Substitutions in an antibody Fv against an FeS cluster biogenesis protein

The target is a bacterial FeS cluster biogenesis domain-containing protein.

Target sequence: MDDIATYDFNSLPPITLTEAAIAYVRQQIHKRGKGIGLRIRIKTTGCSGKSYQPEIADTVEKDELIFKVTDDVAVITHKNDFIFYLKGVQIDFQRQGLNAAFKYLNPNEKGSCGCGESFTT

Starting Fv, numbered sequentially along each chain: VH: QVQLVQSGAEVKKPGASVKVSCKAFGYTFTNYQIHWVRQAPGQGLEWVGWIIPNSGQANYAQKFQGRVTMTRDTSISTAYMELSRLRSDDTAVYYCARSPVLKFYLDIWGQGTMVTVSS VL: DIQMTQSPSSVSASVGDRVTIACRASESVSNELNWYQQRPGKAPQLLIYAASNLQSGVPSRFSGSGSGTDFTLTINSLQPEDFATYYCQQYKKDPLTFGGGTKLEIK

Computed backbone of the complex, before any changes:
């Protein structure tokens, strides 16, 4: 079976990382001793809808897309999450006092919880 | 042994399509990207594109956009490249090659498939 | 597109010679450059990855150096089996691009 058409994913705006996000991901990969990049999963939450679930990825899983950022950092997500939630997202990393988290600038969201880690579509 | 085995030579007329296969042996097919690279007779190497077997995500050189489709069948560890609307300057040996994800070192190459386009 | 320029386009050398092949990128590719050997009638084979790392099974007489825009492949103590064409290839950004090749003739 050779019928999966993936050309359309390349025509959509990719997920991008800021320099701060790249540095943080690289640091986490080095601390772990392995990893190919940052995976973002979308989890359905309560009545507000969706949240971002970041993790360091070691491999590409079934139906996942990969976006090269640097020679040692990629962004990985399921193709459905990309199409519906993540296309064009810019991922930043911010440390303010006791809070250190990824921040998501998401052109697809209609609202967020104020912390930038949950959103509605 | 780790190897990539390609389908046999093809002779086509202008305007036709060709589909070349690349079967992987000796490694976990879904752990590596597959690239396609062509070489016209007496010429250098030209990258056509890559595919990630797990998702089918592909990326093509702009020169081939709209004419090339890369697919795969993970159940038989096989990648495919289809090139349509063939012209005489598509005459080349077409290689498949694998690389680690993110690192585009083409460390294992298929034997090549000669595609001849002539009227 | 990142244009890769190799020099020389061909070189003739004797067994035991030291040969250096240059590759220049039209913009910085950091260390994201590979070298391949292609013997006549055969598929290319990876020699050097990420500018300077020797692929497993490649003889130690091969070495790569450089970063940014200027890279070299060096063959120390040339052997008869080194008769081939050599290609550099960048992977900094798509499309992946190869140099035009350097044909090495023994004699």
């Amino acid at each position: 079976m050779d019928d999966i058409a993936t050309y359309d994913f390349n025509s959509l705006p990719p997920i991008t990382l800021t320099e701060a996000a790249i540095a943080y991901v690289r640091q986490q990969i080095h601390k772990r001793g392995k990893g190919i990049g940052l995976r973002i999963r979308i989890k359905t939450t309560g009545c507000s809808g969706k949240s971002y679930q970041p993790e360091i990825a070691d491999t590409v899983e079934k139906d996942e897309l990969i976006f090269k950022v640097t020679d040692d950092v990629a962004v990985i997500t399921h193709k459905n999450d990309f199409i519906f939630y993540l296309k064009g997202v810019q991922i930043d990393f911010q440390r303010q006092g006791l809070n250190a988290a990824f921040k998501y600038l998401n052109p697809n969201e209609k609202g967020s919880c104020g912390c930038g880690e949950s959103f509605t579509t | 042994q780790v190897q990539l085995v390609q389908s046999g030579a093809e002779v086509k007329k202008p305007g036709a399509s060709v589909k070349v296969s690349c079967k992987a042996f000796g490694y976990t097919f879904t752990n590596y990207q597959i690239h396609w690279v062509r070489q016209a007779p007496g010429q250098g190497l030209e990258w056509v594109g890559w595919i990630i077997p797990n998702s089918g995500q592909a990326n093509y050189a702009q020169k081939f956009q709209g004419r090339v489709t890369m697919t795969r069948d993970t159940s038989i560890s096989t990648a495919y490249m289809e090139l349509s609307r063939l012209r005489s300057d598509d005459t080349a040996v077409y290689y498949c090659a694998r690389s680690p994800v993110l690192k585009f070192y083409l460390d294992i190459w298929g034997q090549g498939t000669m595609v001849t386009v002539s009227s | 597109d990142i244009q890769m320029t190799q020099s020389p386009s061909s070189v003739s050398a004797s067994v035991g010679d030291r040969v250096t092949i240059a590759c220049r990128a039209s913009e910085s590719v950091s260390n994201e450059l590979n070298w391949y050997q292609q013997r006549p009638g055969k598929a290319p084979q990876l020699l050097i990855y990420a500018a300077s790392n020797l692929q497993s099974g490649v003889p130690s007489r091969f070495s790569g150096s450089g970063s940014g825009t200027d890279f070299t492949l060096t063959i120390n103590s040339l052997q008869p089996e080194d008769f081939a064409t050599y290609y550099c290839q960048q992977y900094k950004k798509d499309p992946l691009t190869f140099g035009g090749g350097t044909k090495l003739e023994i004699k």

All structures and binding outcomes here are computed, and none has been measured.

The first design combines VH G56D and Q57S. VH Gly56 has no steady contact with the target, while VH Gln57 lies against target Leu65 and Ile66 and hydrogen-bonds to the latter's backbone. If the binder takes on both substitutions, its engagement with the target will likely be impaired. No reliable bound arrangement emerges. Serine may be too short to replace the glutamine's contacts, but the new aspartate could also be responsible.

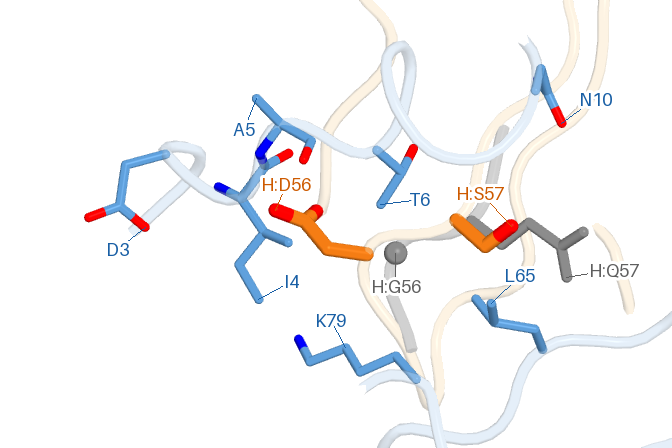
VH G56D and Q57S are overlaid on the starting pose near target Ile4, Asn10 and Leu65, with old side chains gray, new ones orange and target residues blue. Each close-up shows one of several predicted models, with close polar atoms joined by dashes; the text follows the consensus of the predictions, so the two can differ.

The next design makes VH N54H in the starting Fv. The asparagine touches target Val60 and Glu61 and forms hydrogen bonds with the backbone at Val60 and Asp63. N54H likely disfavors complex formation. The variant cannot be placed with confidence, perhaps because an imidazole ring cannot reproduce the small amide's fit against this target loop.

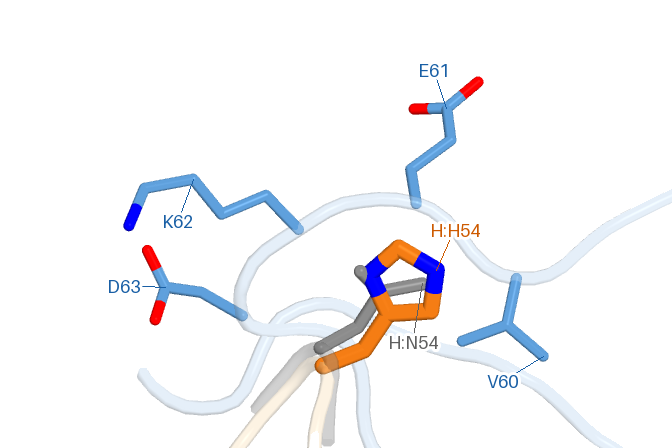
VH N54H is shown beside target Val60, Glu61, Lys62 and Asp63.

VH L102I alters a leucine in CDR-H3 that rests against target Lys68, Asp72, Val73 and Ala74. When it is introduced into the running best, predicted binding improves. The isoleucine keeps all of these contacts except Val73 and adds target Ile66 and Asp71, while VH Phe104 loses touch with target Lys68. Branching closer to the backbone may fit the same nonpolar volume more snugly against the target's strands. L102I is carried forward.

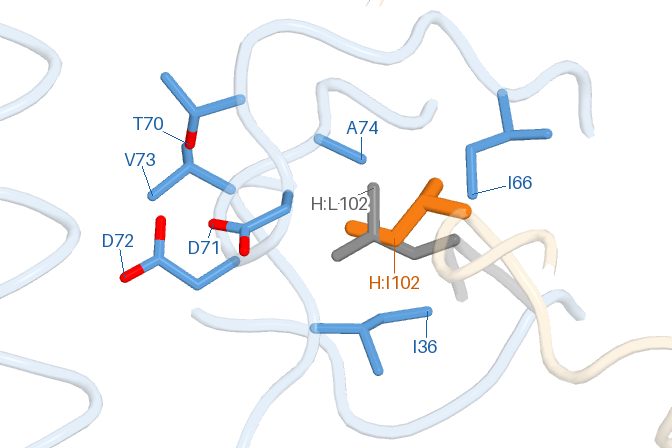
VH L102I is shown with target Ile36, Ile66 and Thr70 through Ala74.

VH S55K is then paired with VL E32H. VH Ser55 sits against target Asp63 and Glu64, hydrogen-bonding to the Glu64 backbone. VL Glu32 forms a salt bridge with target Lys68, although it also lies against the like-charged Asp71. With these substitutions, the predicted affinity falls sharply, and the model finds no convincing complex. Losing the salt bridge or crowding the serine's site could each account for this.

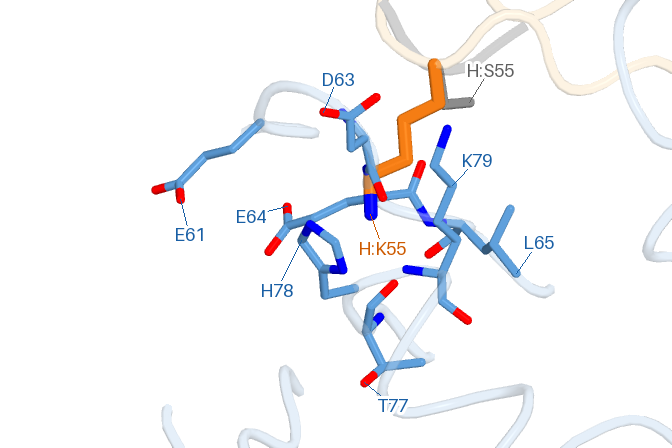
VH S55K is overlaid on the earlier pose near target Glu61, Asp63 and Glu64.

In another design the binder is changed by VH Q57S and VL Y91R. In the running best, VH Gln57 hydrogen-bonds to target Asn10 as well as holding Leu65 and Ile66, and the backbone of VL Tyr91 hydrogen-bonds to target Lys68. What follows is a large predicted impairment of binding, with no dependable pose. An arginine near that lysine may be repelled, though its effect cannot be separated from the shortening of the glutamine.

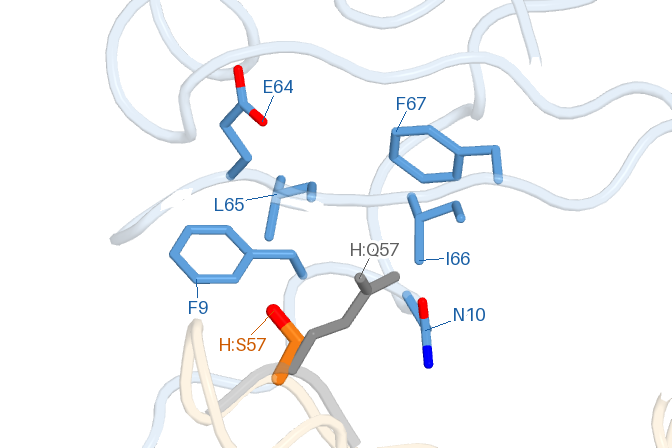
VH Q57S is superimposed on the earlier pose beside target Asn10, Leu65 and Ile66.

VH I102S comes together with VL K92Y. VH Ile102 contacts target Ile66, Lys68, Asp71, Asp72 and Ala74, whereas VL Lys92 only grazes target Lys68. If the binder takes on this pair, its engagement will likely be greatly impaired. Its position on the target becomes uncertain. A small polar serine would plausibly leave nonpolar surface uncovered, but the tyrosine may contribute too.

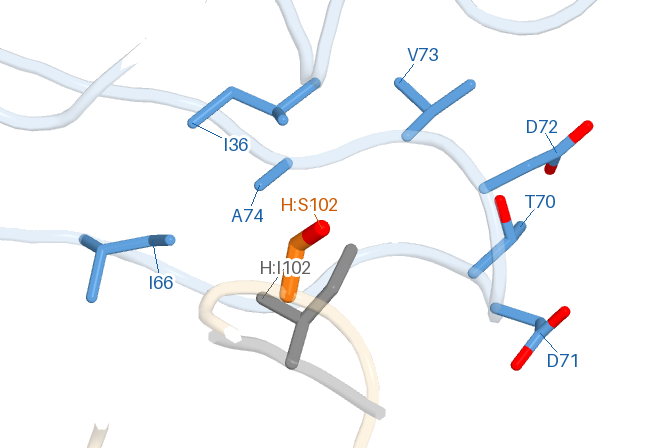
VH I102S is shown among target Ile36, Ile66, Asp72 and Ala74.

VH N54G and Q57S remove two amides from CDR-H2. Here VH Asn54 hydrogen-bonds to the target's Val60 backbone and touches Glu61 and Lys62, while VH Gln57 engages target Asn10, Leu65 and Ile66. The pair likely disfavors complex formation strongly. No well-defined complex is obtained. Lost side-chain hydrogen bonds are a reasonable explanation, and glycine may also loosen the loop.

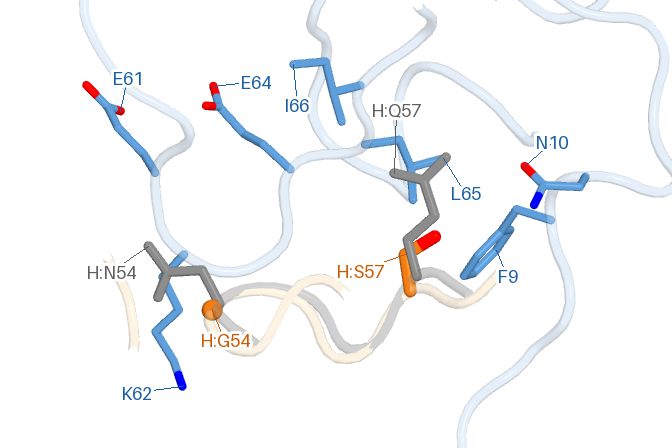
VH N54G and Q57S are overlaid on the earlier pose with target Asn10, Glu61, Lys62, Leu65 and Ile66.

VL Y91F removes the hydroxyl from the tyrosine whose backbone bonds to target Lys68. When it is introduced into the running best, predicted binding declines steeply, and the Fv no longer settles into a trustworthy pose. The contacts do not explain this, since phenylalanine offers the same backbone.

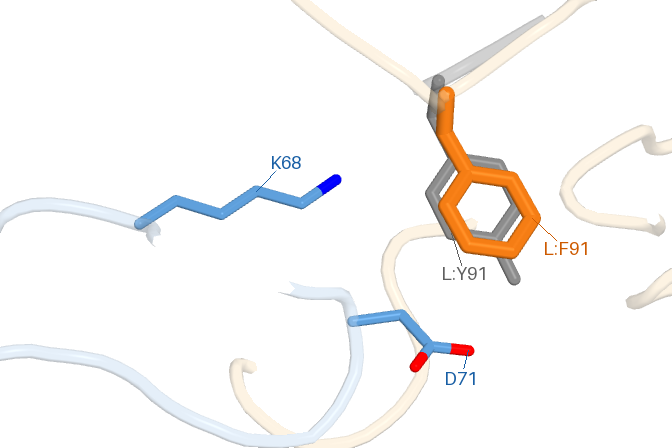
VL Y91F is laid onto the earlier pose beside target Lys68 and Asp71.

VH I102R puts a long, charged side chain where isoleucine meets target Ile66, Lys68 and Ala74 and the acidic Asp71 and Asp72. With I102R, the affinity is expected to fall a long way. No secure placement is found. The nearby aspartates might seem to invite arginine, but they probably cannot repay the cost of pressing a bulky charged group onto a partly nonpolar surface.

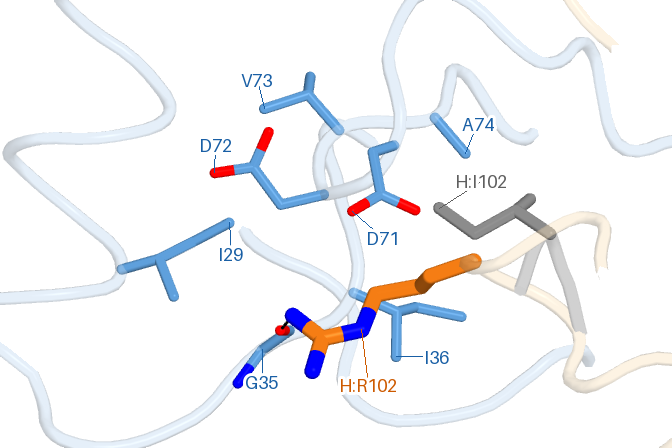
VH I102R is shown with target Ile36, Asp71, Asp72 and Ala74.

The binder is next changed by VH K103R, at a lysine that hydrogen-bonds to the backbone of target Asp71. The computed consequence is a severe impairment of binding, with the pose left unresolved. Because the charge is conserved, the size or bonding geometry of the guanidinium group may be at fault.

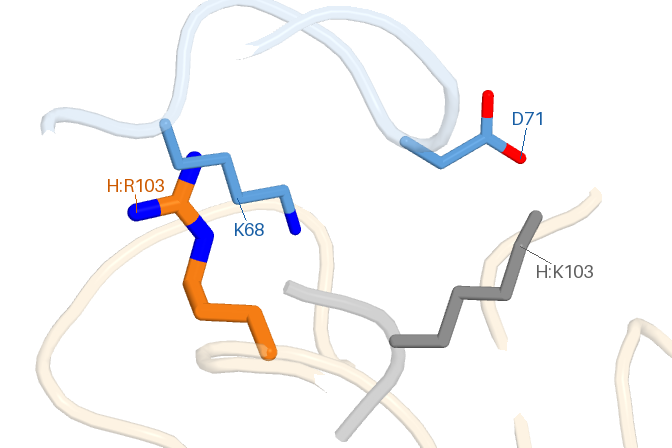
VH K103R is overlaid on the earlier pose near target Lys68 and Asp71.

VH N59S and V101F are made together. VH Asn59 only brushes target Asn10, and VH Val101 lies against target Val60 and Ile66. If the binder takes on both, its engagement will likely be greatly enhanced. VH Ser59 remains marginal, while VH Phe101 keeps the valine's partners and also reaches target Ile36. Fuller coverage of this hydrophobic patch by the ring is the likelier cause, although neither substitution is tested alone. Both join the running best.

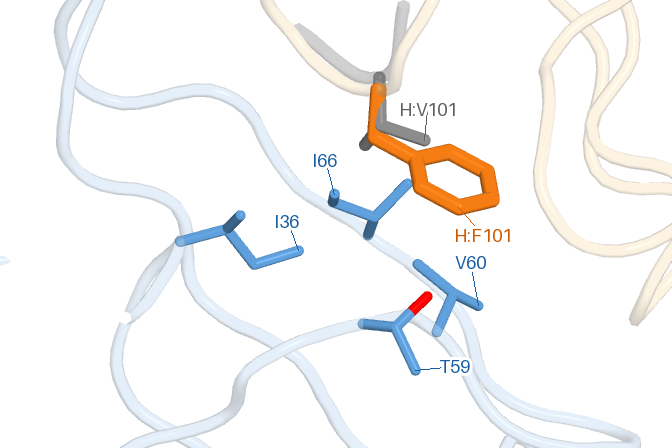
VH V101F is shown with target Ile36, Thr59, Val60 and Ile66.

VH N54K replaces an asparagine that now rests on target Val60 and bonds to the backbone at Val60 and Asp63. N54K likely disfavors complex formation. The lysine lies along target Glu61 and Lys62 and makes neither hydrogen bond. VH Ser55 also loses contact with target Asp63, while VH Ile102 gains one with target Asp71. As with histidine, a larger side chain seems unable to match the loop's backbone, even with acidic residues close by.

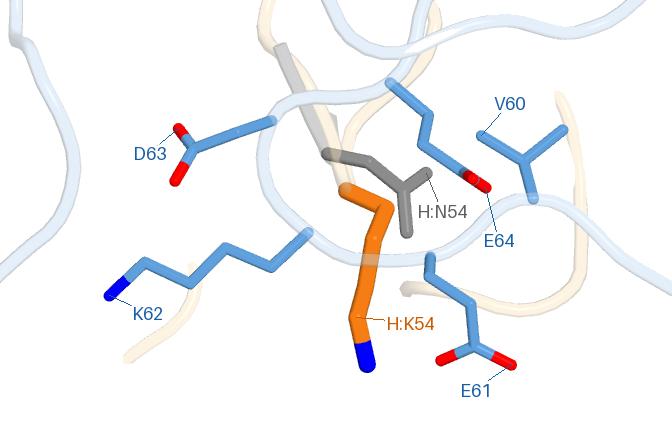
VH N54K is shown along target Val60 through Glu64.

VH I102P is made where isoleucine now touches target Ile66, Lys68, Asp72 and Ala74 and uses its own backbone to hydrogen-bond to Lys68. When proline enters the running best, modelled binding declines. It touches only target Asp71 and Asp72, and VH Lys103 comes to rest against the former. Proline has no backbone NH and little reach, which probably explains the loss of both the hydrogen bond and the strand contacts.

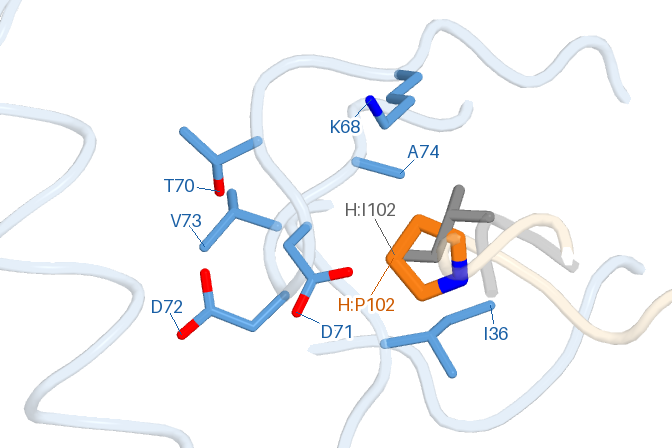
VH I102P is shown with target Lys68 and Thr70 through Ala74.

Another design carries VH I52L and A58T. VH Ile52 touches target Ile66, and the backbone of VH Ala58 hydrogen-bonds to target Asn10. With these substitutions, the predicted affinity rises. VH Leu52 spans target Leu65 as well as Ile66, and VH Thr58 keeps the backbone bond. The wider nonpolar contact may explain the gain, though a part for threonine cannot be excluded. Both are carried forward.

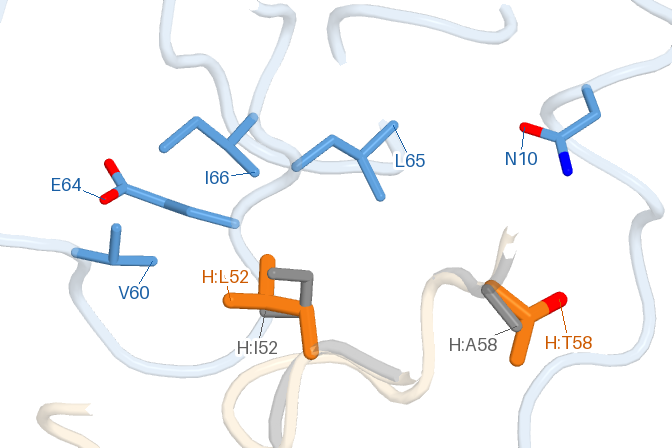
VH I52L and A58T are shown with target Asn10, Leu65 and Ile66.

The binder is then changed by VH I102L and VL E32Y. VH Ile102 covers target Ile66, Lys68 and Asp72 through Ala74, with its backbone bond to Lys68, and VL Glu32 pairs with the same lysine beside target Asp71. What follows is a large predicted impairment. VH Leu102 gains target Asp71 but gives up Ile66 and the backbone bond, and VH Phe101 also leaves target Ile66. VL Tyr32 hydrogen-bonds to target Asp71 in place of the salt bridge. The earlier preference for isoleucine suggests that leucine bears some of the cost, and the missing charge pair may add to it.

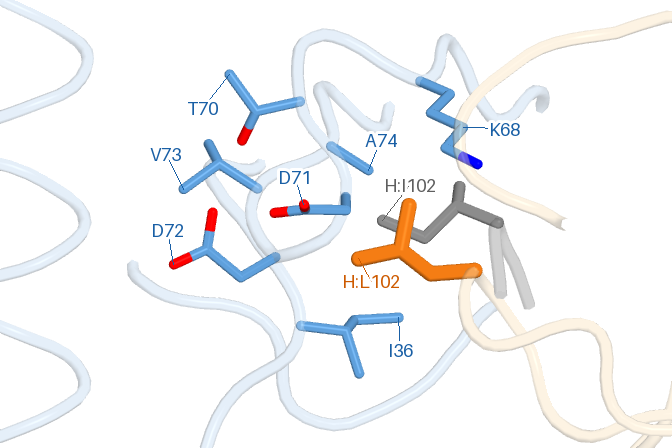
VH I102L is shown among target Ile36, Lys68, Asp71 and Ala74.

VH I102W and VL E32R alter the same isoleucine on the target's strands and the same glutamate paired with target Lys68. If the binder takes on these, its engagement will likely be much impaired. The Fv shifts on the target. VH Trp102 lies on target Ile66, Phe67, Lys68 and Ala74, and VL Arg32 forms salt bridges with target Asp71 and Asp72. VL Asp94 now pairs with target Lys68, VL Lys92 touches target Asp71, and VH Phe101 reaches target Thr59. These new contacts apparently do not make up for disturbing the original fit.

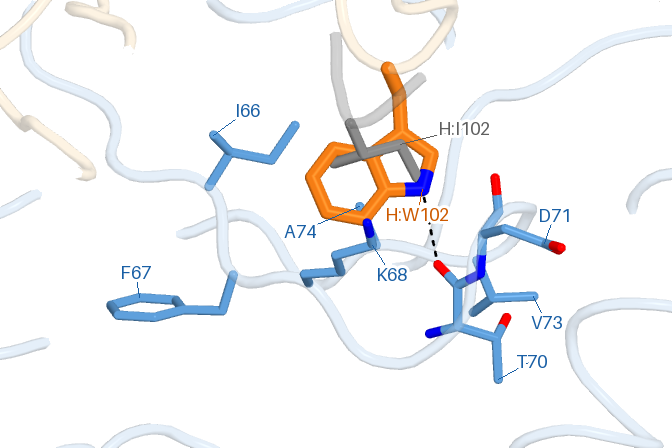
VH I102W is shown with target Ile66, Phe67, Lys68 and Ala74.

VH N54G and Q57S are also made in the current running best. VH Asn54 bonds to the target backbone at Val60 and Asp63, and VH Gln57 touches target Leu65 and bonds to the Ile66 backbone. The pair likely disfavors complex formation by a wide margin, again leaving no credible pose. The gains made elsewhere do not appear to make this pair of amides dispensable.

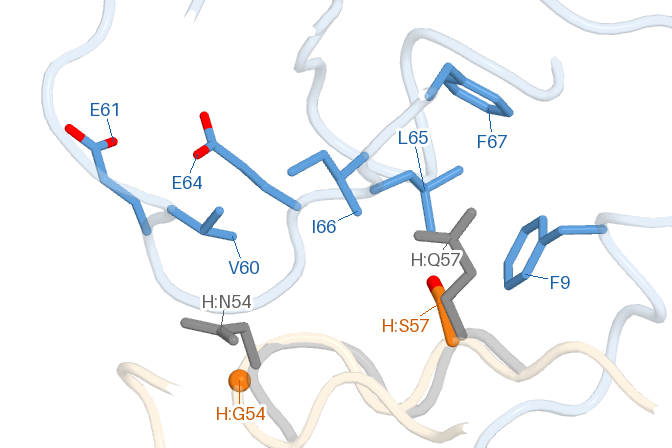
VH N54G and Q57S are overlaid on the earlier pose near target Val60, Glu61, Leu65 and Ile66.

The best design overall carries VH I52L, A58T, N59S, V101F and L102I. It is predicted to bind far better than the starting Fv, and its interface is modelled with confidence.

Its sequence is: VH: QVQLVQSGAEVKKPGASVKVSCKAFGYTFTNYQIHWVRQAPGQGLEWVGWILPNSGQTSYAQKFQGRVTMTRDTSISTAYMELSRLRSDDTAVYYCARSPFIKFYLDIWGQGTMVTVSS VL: DIQMTQSPSSVSASVGDRVTIACRASESVSNELNWYQQRPGKAPQLLIYAASNLQSGVPSRFSGSGSGTDFTLTINSLQPEDFATYYCQQYKKDPLTFGGGTKLEIK

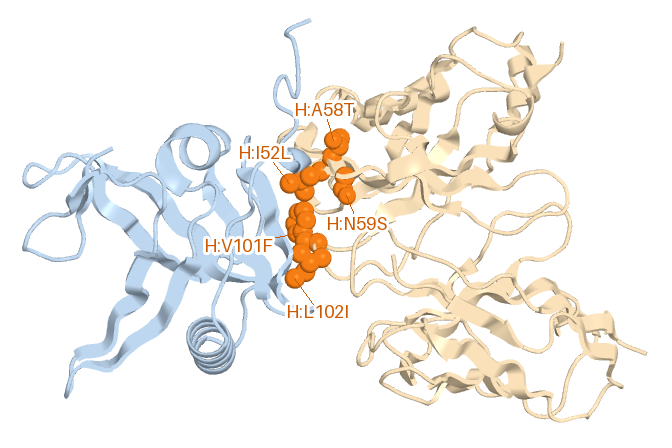
The whole final complex is shown with the target pale blue, the binder pale orange and the side chains that differ from the start as orange spheres.

The predictions favor a binder that covers the nonpolar surface around target Ile66. An aromatic ring at VH 101 extends to target Ile36 and Val60, and leucine at VH 52 adds target Leu65, though each was tested only with a partner substitution. At VH 102 they favor isoleucine, which fits against the strands while its backbone bonds to target Lys68. Leucine, proline and arginine each do less well there, as do the paired designs containing serine or tryptophan.

Around this core, the predictions favor neutral polar side chains that bond to the target's backbone, namely VH Asn54, Ser55 and Gln57, and an acidic VL Glu32 facing target Lys68. Among these, only VH Asn54 is supported by single substitutions. They also favor leaving VL Tyr91 and VH Lys103 alone, since even conservative replacements are costly. They give no support to adding positive charge merely because the site is rich in acidic residues, as every design that introduces a lysine or arginine is predicted to bind less well.